Nanobody design against a type III secretion system chaperone

The surface covered by the nanobody was largely a helical face, with a neighbouring strand and loops, where nonpolar patches lay beside exposed acidic groups. It belonged to a type III secretion system chaperone from Comamonadaceae. None of these binders was made or tested, and all structures and binding effects are predictions.

Target sequence: MKSSAPADPASARLLQAYASQYGLTAPGAASSSAPVDMTVDGIYRIRLRALPQGGVAVSARLRTLPEPGPARDDMLLGVARLACGTMKDHASGCVVDERGRAIWLQQTASAASSQDIDDAVGGLVNALAFWSKAIATV

Starting nanobody: QVQLVESGGGLVQPGGSLRLSCAASGFDIRLFWMIWVRQAPGKGPEWIAYIRGGRSSFRDDSTKGRFTISRDNAKNTLYLQMTSLKPEDTALYYCARFLELPRELEYRGPGTQVTVSS

Backbone model:
């Protein structure tokens, strides 16, 4: 995942306005394209980031990966099966982060308005609620 | 703590109007699907209308012409405006936060009674 490419300026401005409206940005320090964090329901940690190509990515950590081996392989196969079974109903996707030993859910908003960001966050939370229960069965 | 509290029900004559409110706390309604459901005595629950991201939908045309669903994100409150009320609208009305997948009511309020009679 690229973390150093500069964000699209319009998307970064929209994200900063969104963050300011809901009190998500630390004062004075958040004038750049730095990621913004928010919490939903006190348990869902959502990261928002303006993208170089435009739009805002919203993501959340779903699960810690087991150490390499049969347990990890089984979990990843189960996640892949669930992802295929729910692909039609979700804009959110699963991403494997081997370096951080985590599975993430991600979704991208077009960032045309703060409503688009709200919709992406709500969609991600709905997917997190589903995936958190579903992944426990694999 | 997620909480939903309905108000605005009561006894009304046929043809009358009521505005139901659903005050939400512990979450922002702007991020979720919100739905009105009613349950008449001895019957199962019947969804009426939902709202998501500025879009709304009604279960059937008869209530669509008489009822309006709306929300005020700043007050964190969902509304159901009912007009041209009929005796068959008599029911307990409650709001709920709806989880689209797997399509279930996640949290609901205790409801507010609407009674339409002469």
């Amino acid at each position: 995942m690229k973390s150093s490419a500069p964000a699209d300026p319009a998307s970064a401005r929209l994200l900063q306005a969104y963050a300011s409206q809901y009190g998500l940005t630390a004062p004075g320090a958040a004038s750049s394209s730095a990621p913004v964090d928010m919490t939903v329901d006190g348990i869902y940690r959502i990261r928002l980031r303006a993208l170089p190509q435009g739009g805002v990515a919203v993501s959340a950590r779903l699960r810690t990966l087991p150490e390499p081996g049969p347990a990890r392989d089984d979990m990843l196969l189960g996640v892949a099966r669930l992802a295929c079974g729910t692909m039609k109903d979700h804009a959110s996707g699963c991403v494997v982060d081997e370096r951080g030993r985590a599975i993430w859910l991600q979704q991208t908003a077009s960032a045309a308005s703060s409503q688009d960001i709200d919709d992406a966050v709500g969609g991600l939370v709905n997917a997190l609620a589903f995936w958190s229960k579903a992944i426990a069965t694999v | 703590q997620v909480q939903l509290v309905e108000s605005g029900g009561g006894l009304v004559q046929p043809g009358g109007s009521l505005r139901l409110s659903c005050a939400a706390s512990g979450f922002d309604i702007r991020l979720f699907w919100m739905i009105w459901v009613r349950q008449a005595p001895g019957k199962g629950p019947e969804w009426i209308a939902y709202i998501r991201g500025g879009r709304s939908s009604f279960r059937d045309d008869s209530t669509k012409g008489r009822f309006t669903i709306s929300r005020d994100n700043a007050k964190n409150t969902l509304y159901l405006q009912m007009t041209s009320l009929k005796p068959e609208d008599t029911a307990l009305y409650y709001c709920a936060r709806f989880l689209e997948l797997p399509r279930e009511l996640e949290y609901r309020g205790p409801g507010t009674q609407v009674t339409v009679s002469s």

In the binder's CDR1 loop, Arg30 formed a salt bridge with target Asp118 and hydrogen bonds with target Tyr18 and Tyr22. Binder Leu31 and Phe32 together covered target Val40, Val121 and Val125. In CDR3, Arg97 paired with target Asp41, Leu99 rested on target Asn126 and Ala129, and Leu101 lay against target His90 and Phe130.

Each step altered the best design so far, called the baseline. Numbering is sequential along each chain, not by an antibody scheme, and residues belong to the binder unless marked as the target's.

1. Arg30→Trp made the modelled interface deteriorate sharply. The variant could not be placed reliably on the target. Tryptophan lacks arginine's charge and fan of hydrogen-bond donors, so it probably could not reproduce the links to target Asp118, Tyr18 and Tyr22.

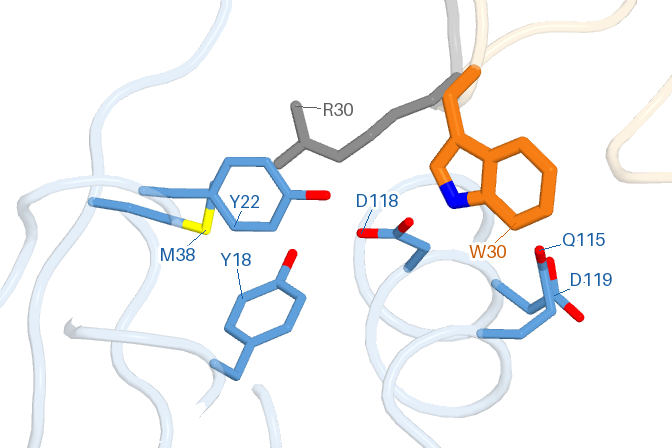
Arg30→Trp laid onto the baseline pose, with the old side chain gray, the new one orange, and target residues including Tyr18, Tyr22 and Asp118 blue. Only one of the repeated predictions is pictured each time, with dashes for its possible hydrogen bonds; some don't hold up in repeat predictions, and the text doesn't count them.

2. With Arg30→Lys + Leu99→Ser, the modelled interface deteriorated greatly, and no dependable pose emerged. Lysine kept the charge with less reach, while serine removed the nonpolar bulk that had met target Asn126 and Ala129. Either could have been responsible.

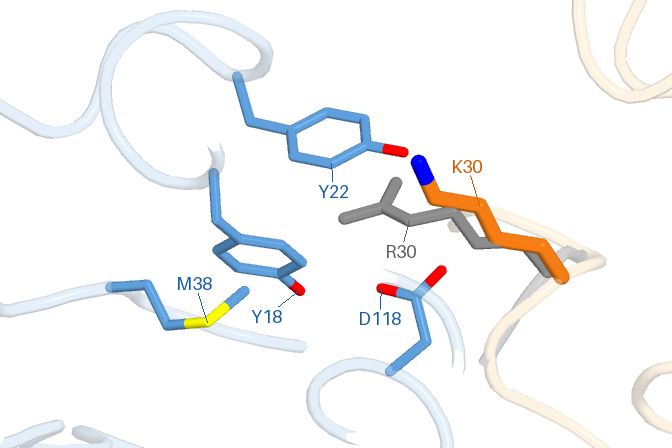
Arg30→Lys on the baseline pose, near target Tyr18, Tyr22 and Asp118.

3. Arg30→Phe + Leu31→Tyr + Gly53→Gln brought a large deterioration in the modelled interface. The new contacts were uncertain, but phenylalanine could not form a salt bridge with target Asp118, and the other replacements added bulk near the target.

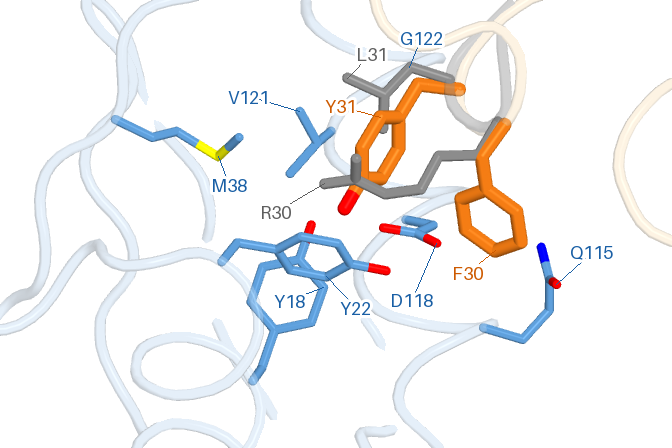
Arg30→Phe + Leu31→Tyr on the baseline pose, near target Tyr22, Asp118 and Val121.

4. After Phe27→Val + Arg97→Tyr + Leu101→His, the modelled interface deteriorated severely, leaving the binder's placement unresolved. Plausible costs were the missing positive partner for target Asp41 and a more polar group where leucine had met target Phe130.

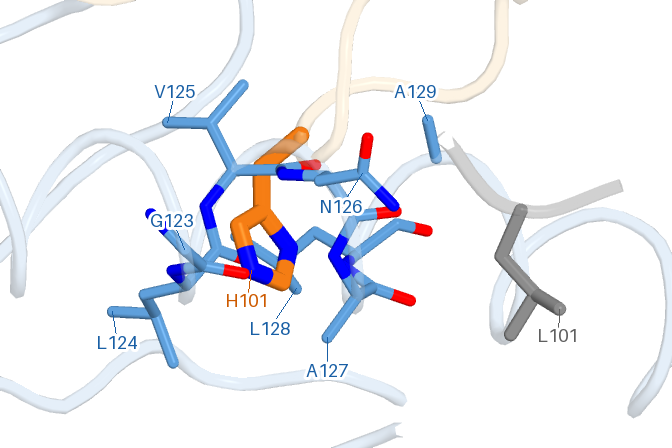
Leu101→His on the baseline pose, beside target Asn126, Ala127 and Ala129.

5. Arg97→His + Leu101→Asn caused the modelled interface to deteriorate steeply, with no trustworthy pose. Histidine, short and mostly neutral, was probably a poor partner for target Asp41, and polar asparagine may have been ill suited to the rings of target His90 and Phe130.

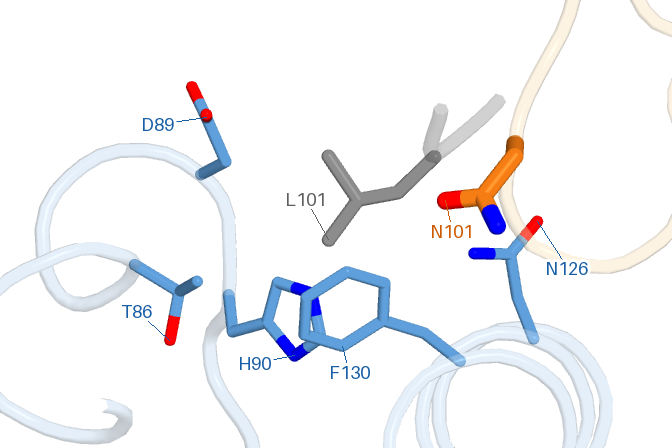
Leu101→Asn on the baseline pose, near target His90 and Phe130.

6. With Leu31→Phe + Glu100→Arg, the modelled interface improved, and this became the baseline. Phe31 kept leucine's contacts with target Val40, Asp118 and Val121 and also reached target Met38 and Gly122. Arg100 had no stable partner, whereas the Glu100 backbone had bonded to target Asn126. Elsewhere, Arg52 settled against target Gly122, Arg30 lost its hydrogen bond to target Tyr22, and Leu99 loosened from target Asn126. Fuller packing by the ring is a likely explanation, although it was not isolated.

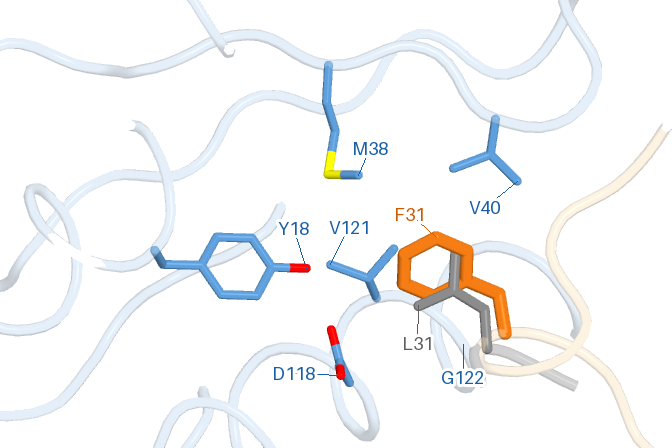
Leu31→Phe among target Met38, Val40, Val121 and Gly122.

7. Arg30→Leu + Phe31→Met + Gly54→Tyr made the modelled interface deteriorate greatly. No reliable pose was found. The loss of charge beside target Asp118, the loss of the ring over target Val40, or crowding near target Gln115 and Asp119 could each have contributed.

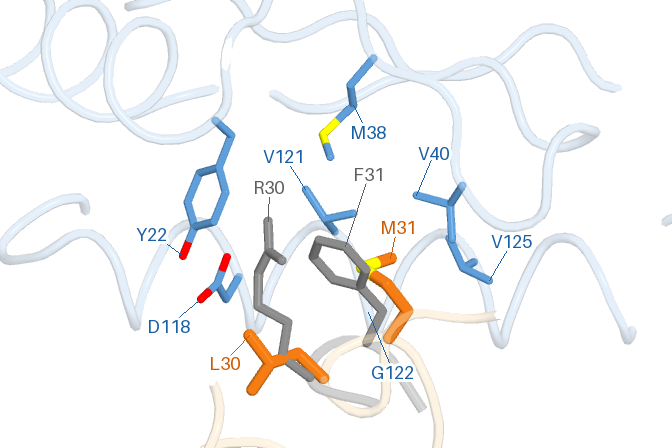
Arg30→Leu + Phe31→Met on the baseline pose, near target Tyr22, Val40 and Asp118.

8. Under Phe32→Gln + Phe98→Tyr + Leu99→Ile, the modelled interface deteriorated markedly. Gln32 traded packing against target Val40, Asp41 and Val125 for a hydrogen bond to target Asn126, while Tyr98 and Ile99 offered little contact. The binder shifted, and Phe31 and Arg52 came off target Gly122. New polar contacts apparently did not repay the lost packing.

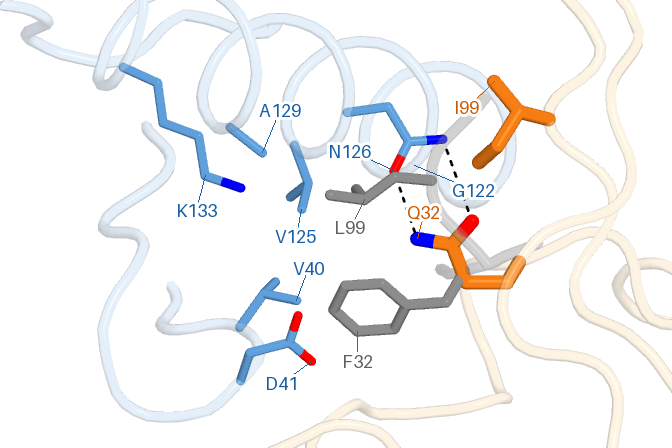
Phe32→Gln + Leu99→Ile near target Val40, Val125 and Asn126.

9. Arg30→Gln + Gly53→Tyr + Phe98→Tyr led to a severe deterioration of the modelled interface and an undetermined pose. Gly53 and Phe98 had only grazed the target. Neutral glutamine opposite target Asp118 was one suspect, and a ring in glycine's place was another.

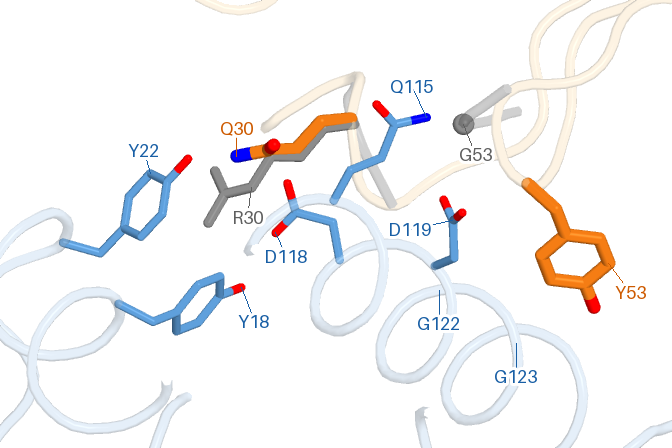
Arg30→Gln + Gly53→Tyr on the baseline pose, near target Gln115, Asp118 and Asp119.

10. With Phe27→Lys + Gly54→His, the modelled interface deteriorated sharply, and the binder could not be positioned with confidence. Both original residues had made only glancing contact, so the contacts did not explain this result.

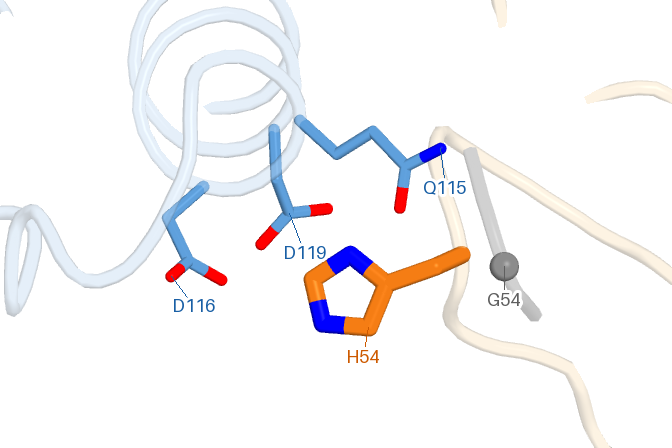
Gly54→His beside target Gln115, Asp116 and Asp119.

11. Pro102→Leu improved the modelled interface and was carried into the baseline. Proline had made no lasting contact, whereas leucine lay against target Phe130 and Lys133. It probably extended the nonpolar contact, since lysine's long carbon chain can support packing, as an aromatic ring does.

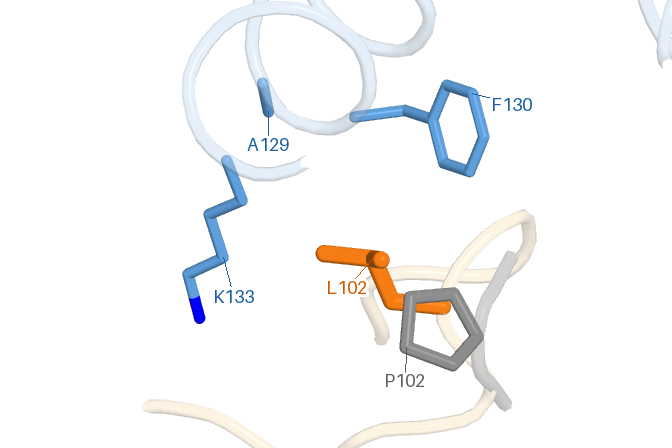
Pro102→Leu beside target Ala129, Phe130 and Lys133.

12. Following Phe32→Leu + Trp33→Ser + Arg97→Phe, the modelled interface deteriorated heavily, and no credible pose remained. Two CDR1 aromatic groups disappeared, including the one over target Val40 and Val125, along with the charge facing target Asp41. Their effects could not be separated.

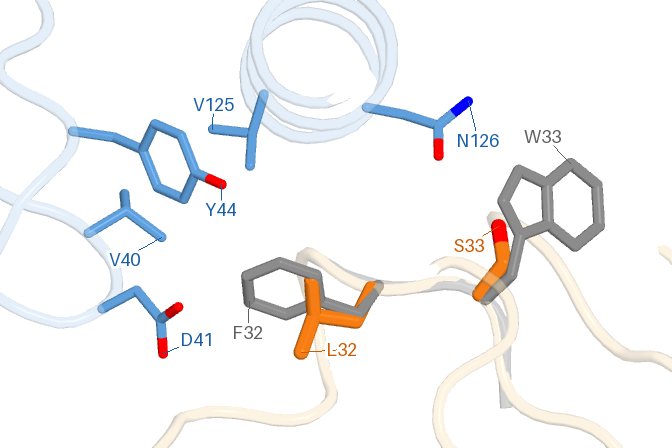
Phe32→Leu + Trp33→Ser on the baseline pose, near target Val40, Val125 and Asn126.

13. Arg100→Glu + Leu102→Phe produced a large deterioration in the modelled interface. Phe102 kept leucine's partners and added target Ala129, but Glu104 lost a salt bridge to target Lys133, and Arg52 left target Gly122. The ring may have disturbed that lysine. Glutamate also reversed the charge where Arg100 had brushed target Asp89.

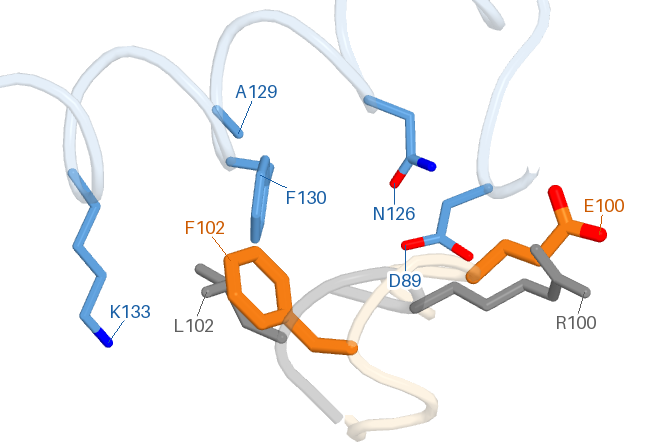
Arg100→Glu + Leu102→Phe near target Asp89, Phe130 and Lys133.

14. With Arg30→Phe + Phe32→Trp, the modelled interface deteriorated greatly. Trp32 hydrogen-bonded to target Asp41 and reached target Tyr44, Asn126 and Ala129, but left target Val40. Phe30 touched target Asp118 without a salt bridge, and Phe31 lost target Met38. The wider contact at position 32 seemingly did not offset these losses.

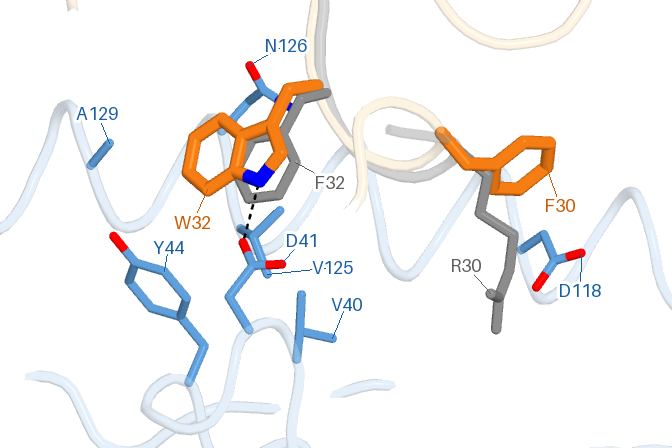
Arg30→Phe + Phe32→Trp near target Asp41, Tyr44 and Asp118.

15. Ile29→Phe + Trp33→Tyr + Arg52→Leu improved the modelled interface, and all three entered the baseline. Tyr33 rested against target Asn126, which tryptophan had only skimmed. Leu52 kept contact with target Gly122 but gave up arginine's hydrogen bond to the backbone of target Asp119. Position 29 still had no steady partner. Elsewhere, Asp28 bonded to the backbone of target Asp41, Phe32 reached target Tyr44, and Leu99 met target Ala129. This suggested a better overall fit that could not be credited to any one replacement.

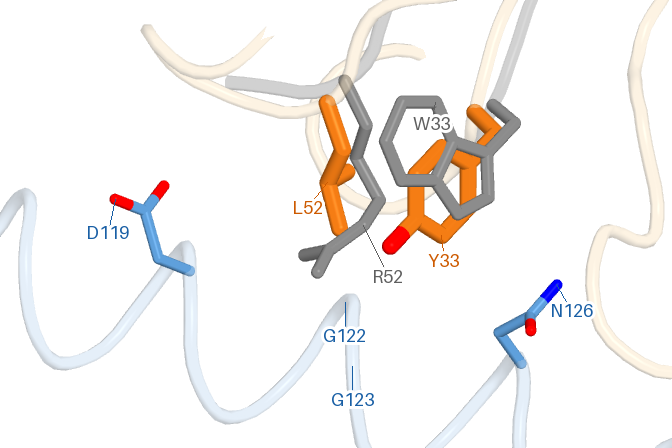
Trp33→Tyr + Arg52→Leu beside target Asp119, Gly122 and Asn126.

16. After Phe27→Ile + Arg30→Lys + Arg100→His, the modelled interface deteriorated steeply. Position 27 stayed peripheral, and Lys30 kept the salt bridge to target Asp118 while hydrogen-bonding to target Tyr22. However, His100 lacked the bond that Arg100 by then made to the backbone of target Asp89. The binder moved, separating Leu99 from target Ala129 and Leu101 from target Asn126, so the cost may have lain in CDR3.

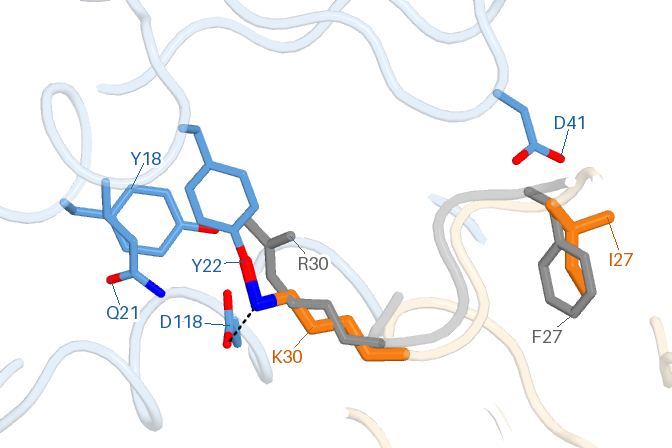
Phe27→Ile + Arg30→Lys near target Tyr22, Asp41 and Asp118.

17. Arg97→Gly made the modelled interface deteriorate drastically, leaving no dependable pose. As a lone replacement, it pointed to the salt bridge with target Asp41, although glycine may also have loosened the loop.

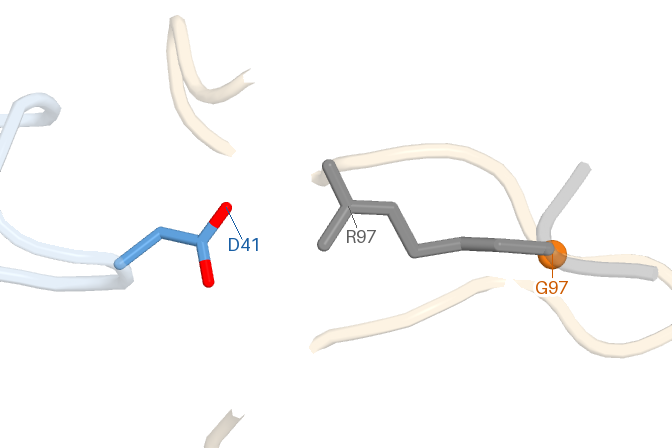
Arg97→Gly on the baseline pose, opposite target Asp41.

18. With Phe31→Trp + Leu102→Ile, the modelled interface deteriorated sharply. Trp31 kept phenylalanine's partners, reached target Tyr22 and hydrogen-bonded to target Tyr18 and Asp118. Ile102 held target Phe130 but lost target Ala129 and Lys133, and Leu101 no longer packed against target Asn126. Isoleucine's branching near the backbone may have fitted poorly, or tryptophan may have been too bulky.

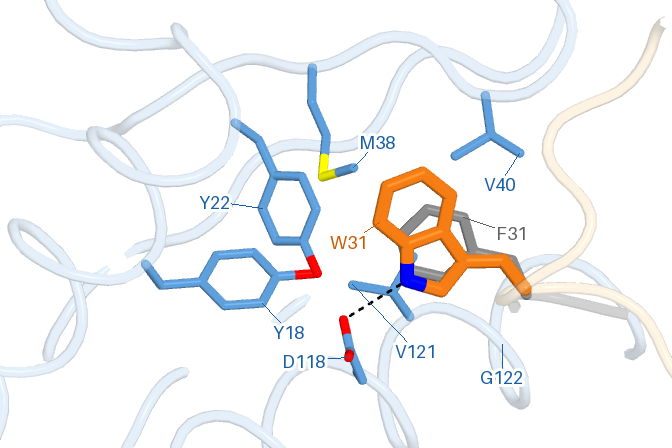
Phe31→Trp among target Tyr18, Tyr22, Met38 and Asp118.

The best design came from step 15, and its confidently modelled interface was far better than the starting one. It carried Ile29→Phe + Leu31→Phe + Trp33→Tyr + Arg52→Leu + Glu100→Arg + Pro102→Leu.

Final nanobody: QVQLVESGGGLVQPGGSLRLSCAASGFDFRFFYMIWVRQAPGKGPEWIAYILGGRSSFRDDSTKGRFTISRDNAKNTLYLQMTSLKPEDTALYYCARFLRLLRELEYRGPGTQVTVSS

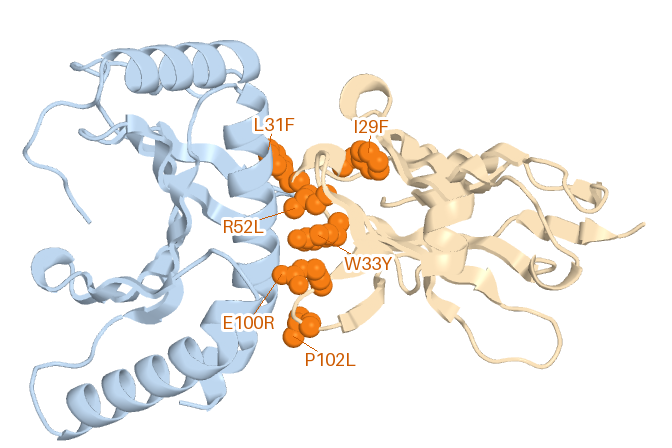
The final complex, with the target pale blue, the binder pale orange, and side chains that differ from the start as orange spheres.

The predictions favored two charged anchors, Arg30 facing target Asp118 and Arg97 facing target Asp41, each supported by a single replacement. Alongside them, they favored Phe31 and Phe32 over the nonpolar patch of target Met38, Val40, Tyr44, Val121 and Val125, with Tyr33 and Leu52 against target Asn126 and Gly122. Those preferences rested on combined replacements.

In CDR3, the predictions favored leucines at 99, 101 and 102 along the target helix from Asn126 to Lys133, with the most direct evidence for Leu102. Polar links bordered this patch, from Arg100 to the backbone of target Asp89 and from Glu104 to target Lys133.

They disfavored every variant that replaced an anchoring arginine, even with lysine. They also disfavored combinations that made Phe32, Leu99 or Leu101 polar, enlarged Gly53 or Gly54, or put tryptophan at 31 or 32. Added packing was predicted to help only where both anchors and the existing nonpolar core stayed in place.